The target is a transcriptional regulator from Clostridioides difficile.

Target sequence: MNNRIRQLRELKKLTQVDFGEVLGMTKNEIYNLESGRTKIKEKDIKLIISTFKVSETWLREGKGEIFKKGYEDDKKIAEITTLFMKLTPSLQDYALQQIKDLEKLQTLFIKDIRKSLK

Starting nanobody, numbered sequentially along the chain: DVQLQESGGGLVQAGGSLRLSCAASGSISSIEVIGWWRQAPGKEREFVARILNGKSTYLADSVKGRFTISIDSAENTLALQMNRLKPEDTAVYYCFAYDGSLYWGQGTQVTVSS

Predicted starting complex, target first:
């Protein structure tokens, strides 16, 4: 588990100082967690999972995907909603039609990729 | 890049209230982590409060029940409502944001007199 906490930090490209600042911990607390000098508490595990949307099974056992499914989609949905609400009604209609067209194109594109794979 | 600007600091008597604001250059509700740290003279920075993904709030035990953290989507600001202030709350309060990278404001001074 300690090595996976370090792995997560490095994947996010954060220093120990920055990682601690996101979690509300000091550099020394992060160093001790990553090195195994301190016992990892349930509070710390839950905090890391909720903050970085990490799979609990991966963090505890090293099994499966690192991140929970759908996390990146939730972030993109929030951004799209914000931008969409800033548009005029006619531009909202246009944007919606473009998204519909992209959905149709994606379906055809995936089908073509599957046919062309060796 | 996220640019952060704090406001609302000042001098207040013990038992009083103060509201800090942090303006962000990007959509504040889409920021993964946004919150407050504070630093008293001669001490290390101390975590105060944060909001995860515009939804889940977390406060340090030392301020729980007295401080409230919130996002004002209309103003695109992060707020820290500080009630029942104590001299121990005297510090520079820093707004911070994490959205793939970590960003800090310049800080605002809060001074609580007895």
């Amino acid at each position: 588990m300690n090595n996976r906490i370090r792995q997560l930090r490095e994947l996010k490209k954060l220093t120990q100082v920055d990682f601690g600042e996101v979690l509300g911990m000091t550099k020394n607390e992060i160093y001790n967690l990553e090195s195994g000098r301190t016992k990892i508490k349930e509070k710390d595990i839950k905090l890391i999972i909720s903050t970085f949307k990490v799979s609990e099974t991966w963090l505890r056992e090293g099994k499966g995907e690192i991140f929970k499914k759908g996390y990146e989609d939730d972030k993109k949905i929030a951004e799209i909603t914000t931008l969409f609400m800033k548009l005029t009604p006619s531009l909202q209609d246009y944007a919606l039609q473009q998204i519909k067209d992209l959905e149709k194109l994606q379906t055809l594109f995936i089908k073509d990729i599957r046919k062309s794979l060796k | 890049d996220v640019q952060l600007q704090e406001s609302g600091g000042g001098l207040v008597q013990a038992g009083g209230s103060l509201r800090l604001s942090c303006a962000a250059s990007g959509s504040i509700s889409s920021i993964e982590v946004i919150g407050w740290w504070r630093q008293a003279p001669g001490k290390e920075r101390e975590f105060v409060a944060r909001i995860l993904n515009g939804k889940s709030t977390y406060l340090a035990d030392s301020v729980k029940g007295r401080f409230t953290i919130s996002i004002d989507s209309a103003e695109n600001t992060l707020a820290l409502q500080m009630n029942r202030l104590k001299p121990e709350d005297t510090a520079v309060y820093y707004c911070f944001a994490y959205d793939g990278s970590l960003y800090w404001g310049q800080g605002t001074q809060v001074t609580v007199s007895s």

Nothing here has been made or tested, so structures and binding effects alike are predictions.

The first mutant, Y98Q with L102A, appears detrimental to predicted binding. In the starting design, our reference, these CDR3 residues cover a largely hydrophobic patch: Y98 lies against target L14, V22 and F52, and L102 against target D18 and V22. The mutant has no reliable pose, plausibly because both replacements remove nonpolar surface.

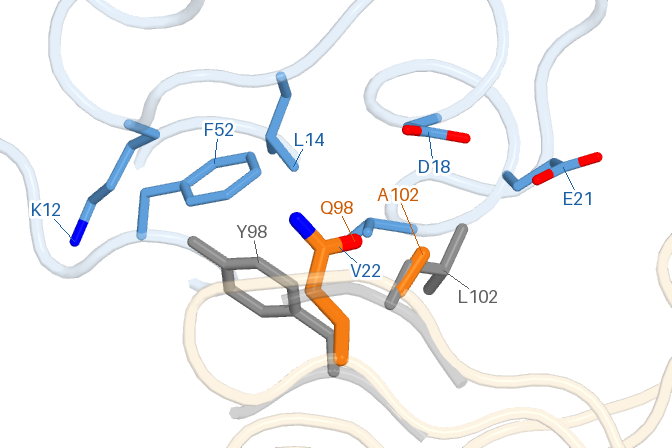
Y98Q and L102A overlaid on the reference pose near target L14, D18, V22 and F52, with old side chains gray, new ones orange and target residues blue. Throughout, dashed lines are the polar contacts of just the one model drawn; a bond that most other predictions lack is treated as absent in the text.

Next, N53W with D99N versus the reference: the mutant is predicted to bind tighter. N53 in CDR2 only grazes target K53 and Y71, while D99 in CDR3 forms a salt bridge with target K75. Neither new residue holds a steady contact, so the gain is unexplained. This becomes the reference.

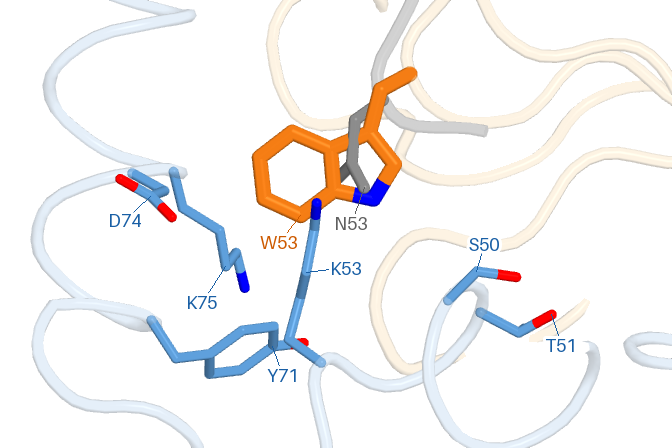
N53W near target S50, K53 and Y71.

With Y58E and Y98F, the modelled grip loosens. Y58 in CDR2 rests on target L47, an awkward neighbor for a carboxylate, while phenylalanine at 98 keeps the ring but drops the hydroxyl. No convincing pose emerges, and either replacement could be responsible.

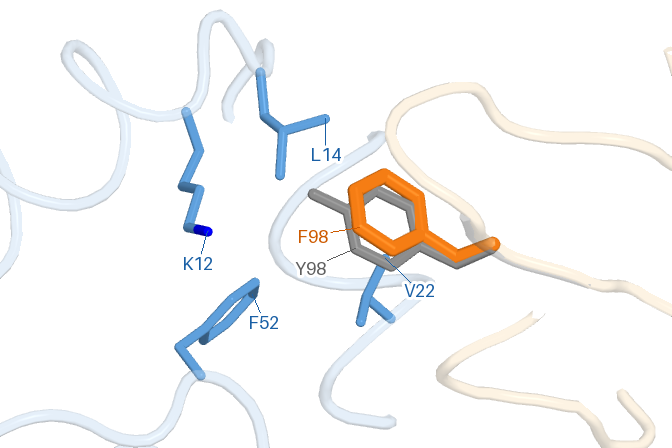
Y98F overlaid on the reference pose near target L14, V22 and F52.

V33Y appears severely detrimental to computed binding. V33 in CDR1 sits against target V22, and the mutant cannot be placed with confidence. A tyrosine ring may simply need more room than this site offers.

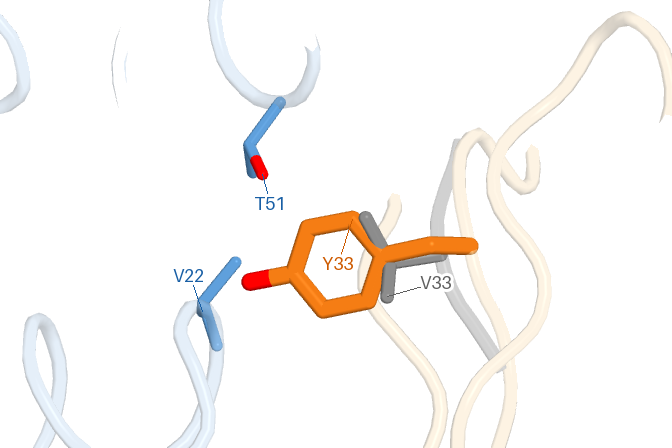
V33Y overlaid on the reference pose near target V22 and T51.

Against the reference, R50Y with L102W is predicted to bind far more weakly. R50 in CDR2 hydrogen-bonds to target T51, and L102 fits against target D18 and V22. Two bulky aromatics could disrupt both arrangements, but without a trustworthy pose that remains a guess.

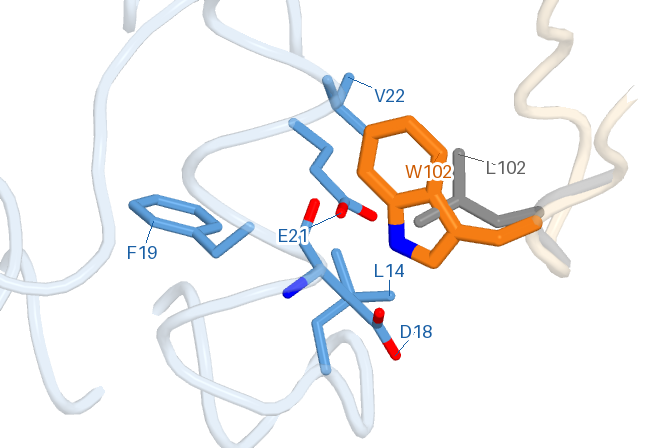
L102W overlaid on the reference pose near target D18, E21 and V22.

For L52R with Y98L, the expected grip loosens sharply, and the pose is uncertain. Arginine puts a long, charged chain where CDR2's L52 touches target S50 and T51. Leucine at 98 stays hydrophobic but may not span target L14, V22 and F52 as the flat ring does.

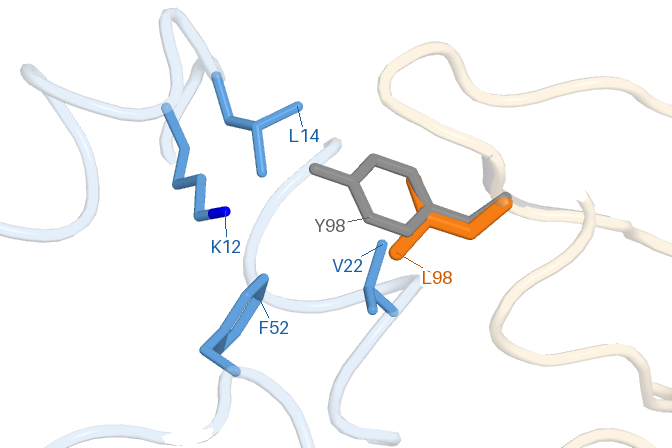
Y98L overlaid on the reference pose near target L14, V22 and F52.

L52S with Y58K appears beneficial to predicted binding. Serine gives up leucine's contacts with target S50 and T51. K58 keeps tyrosine's packing on target L47 and adds hydrogen bonds to the backbone of target L23 and G24, while binder R50 gains one to the backbone of target V22.

Lysine suits such a site, offering a hydrocarbon stem for packing and an amine for backbone carbonyls. Neither replacement is tried alone, so they share the credit, and both join the reference.

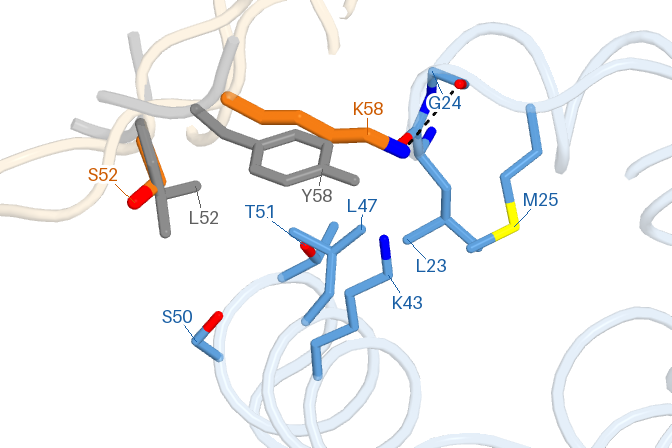
Y58K and L52S near target L23, G24, L47, S50 and T51.

Now F96L with Y98S versus the reference: the mutant binds much more weakly in the model, with no dependable pose. F96 in CDR3 merely brushes target E21 and V22, so the likelier cost is losing the Y98 ring from the hydrophobic patch, though the pairing prevents a firm assignment.

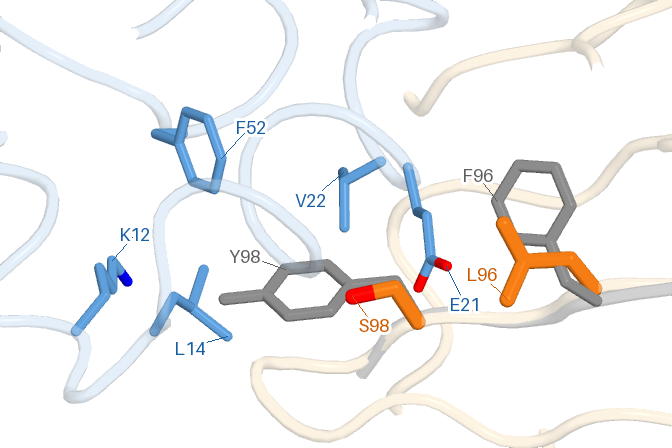
Y98S and F96L overlaid on the reference pose near target L14, E21, V22 and F52.

With V33T and R50I, the predicted grip loosens. T33 trades packing on target V22 for a hydrogen bond to target T51. I50 settles against target L23 and L47 but cannot make arginine's hydrogen bonds to target T51 and the V22 backbone.

Elsewhere, binder S52 hydrogen-bonds to target S50 and binder K58 pairs with target D44, while binder K64 comes close to the like-charged target K43. The new contacts apparently fail to repay the losses and possible repulsion.

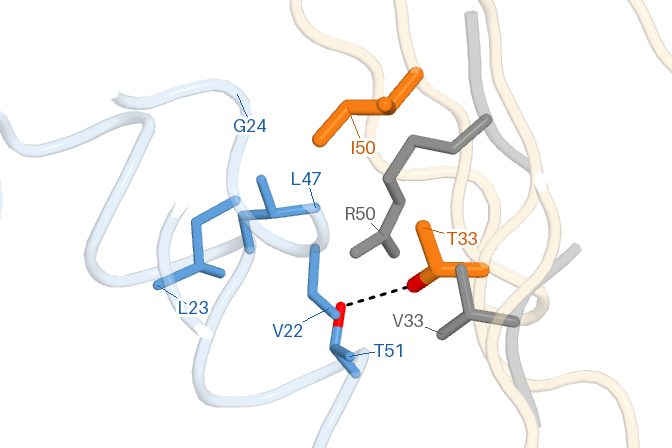
R50I and V33T near target V22, L23, L47 and T51.

W53D appears beneficial to modelled binding. The tryptophan has no lasting contact, whereas aspartate forms a salt bridge with target K53. Because this is a lone replacement, matching that positive charge is a reasonable explanation. D53 is carried into the reference.

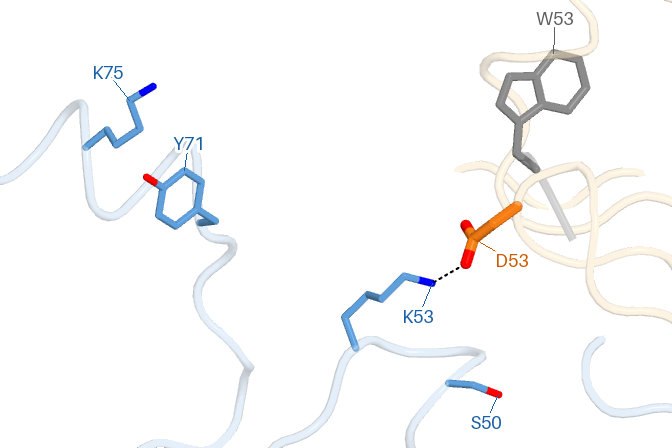
W53D near target S50, K53 and Y71.

Compared with the reference, V33I is expected to bind far more weakly. Isoleucine adds just one carbon where valine meets target V22, yet the pose becomes unreliable. Tyrosine also fares badly here, while the valine-sized threonine mutant keeps a pose, which suggests a strict size limit.

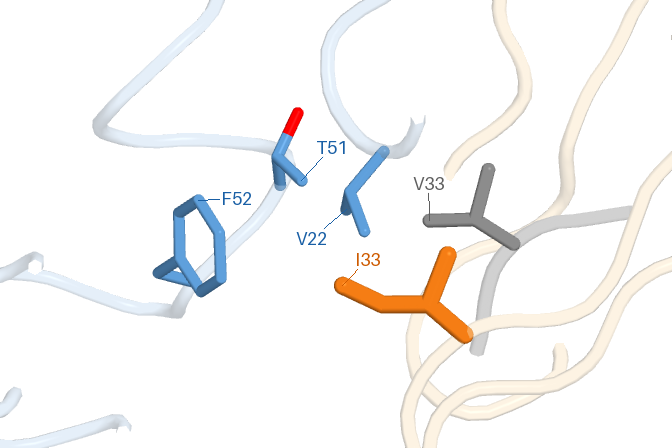
V33I near target V22, T51 and F52.

The computed grip of the E32S mutant loosens greatly. E32 in CDR1 only skims target T51 in the reference, and serine makes hydrogen bonds to target Y71 and K75. Those contacts do not explain the drop, though the lost negative charge may matter.

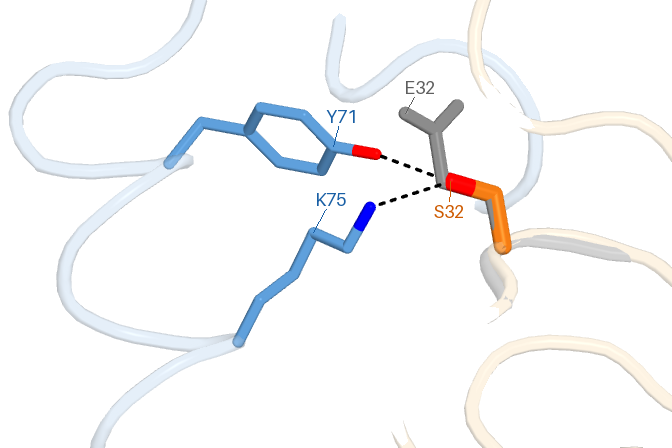
E32S near target Y71 and K75, with the old binder overlaid on the new pose.

R50G with G100E appears highly detrimental to predicted binding, leaving no credible pose. Glycine removes the side chain that hydrogen-bonds to target T51 and the V22 backbone. G100 in CDR3 has no steady contact, but replacing a flexible glycine could also distort that loop.

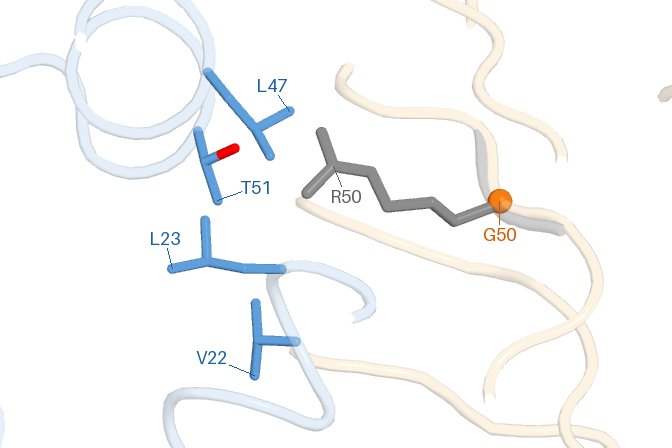
R50G overlaid on the reference pose near target V22, L23, L47 and T51.

S29L versus the reference: they are predicted to bind about the same. S29 in CDR1 makes no regular contact, and leucine only just reaches target T82, probably too lightly to matter. The reference keeps serine.

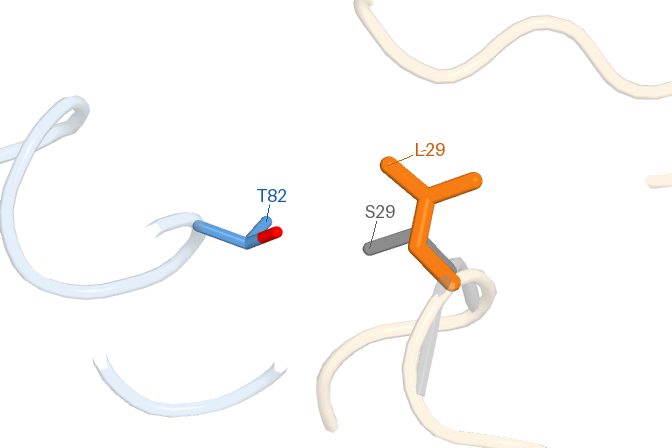
S29L near target T82, with the old binder overlaid on the new pose.

With E32I and S101E, the modelled grip loosens. Isoleucine grazes target T51 as glutamate does, and CDR3 position 101 has no steady contact either way. Binder V33 loses its packing on target V22, while binder L102 shifts from target E21 to V22. That rearrangement or the altered charges could account for the decline.

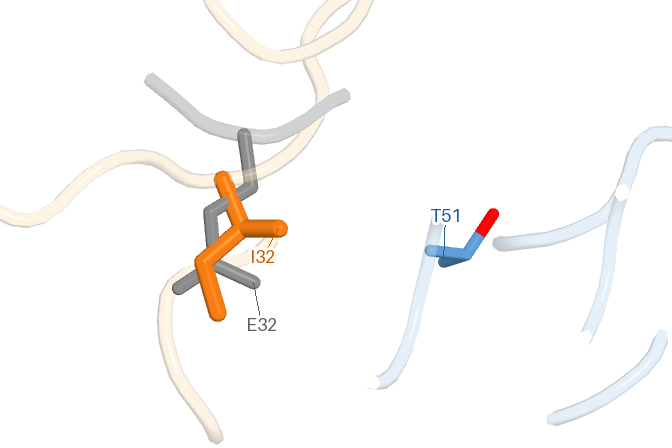
E32I beside target T51.

E32D appears inconsequential for predicted binding, so E32 stays. The shorter aspartate loses the faint contact with target T51 but keeps the charge. Since both mutants with a neutral residue here do worse, charge seems more important than direct contact, perhaps through longer-range attraction to target lysines.

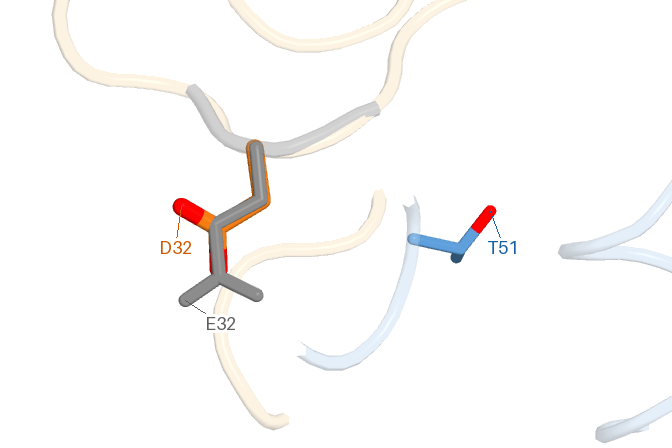
E32D beside target T51.

D53F, set against the reference, is predicted to bind more weakly. The salt bridge to target K53 disappears, phenylalanine finds no steady partner, and binder L102 moves from target E21 to V22. As with tryptophan, an aromatic ring seems a poorer match for this lysine than a carboxylate.

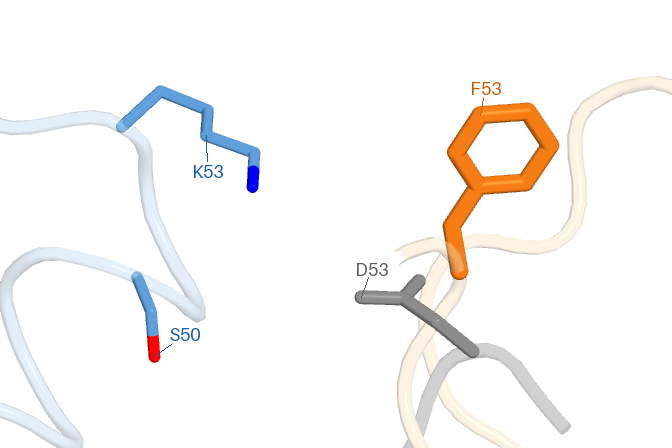
D53F near target S50 and K53.

The best design overall is the reference established by W53D, which differs from the start by L52S, N53D, Y58K and D99N. It is predicted to bind far better than the start, with moderate confidence in its interface.

Final sequence: DVQLQESGGGLVQAGGSLRLSCAASGSISSIEVIGWWRQAPGKEREFVARISDGKSTKLADSVKGRFTISIDSAENTLALQMNRLKPEDTAVYYCFAYNGSLYWGQGTQVTVSS

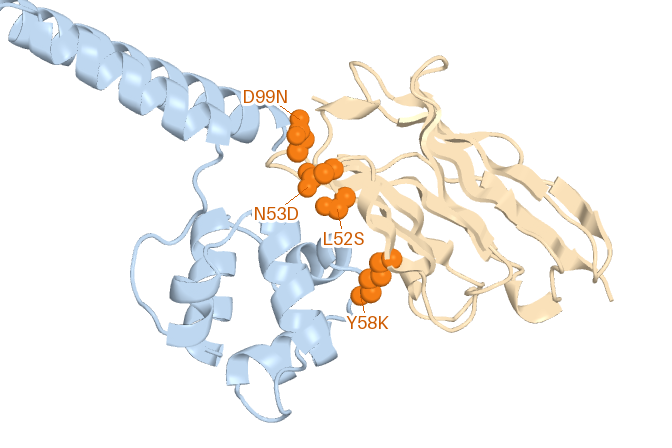
The final complex, with the target pale blue, the binder pale orange and side chains that differ from the start as orange spheres.

The predictions favor a binder that covers the target's hydrophobic patch with a close fit: a small valine at 33 against target V22, tyrosine at 98 across target L14, V22 and F52, and leucine at 102 beside target D18 and E21. The evidence at 98 and 102 comes only from paired replacements. Around target E21 and G24, binder framework residues W37, F47 and W104 supply aromatic packing and R45 a salt bridge, although none is varied here.

In CDR2, the models prefer long hydrogen-bond donors, R50 and K58, reaching the backbone of target V22 to G24, with R50 also engaging target T51. Serine at 52 works alongside K58, and aspartate at 53 complements target K53. Position 32 seems to want an acid of either length. The predictions argue against enlarging V33, replacing R50 or Y98, neutralizing position 32, or putting an aromatic in place of D53.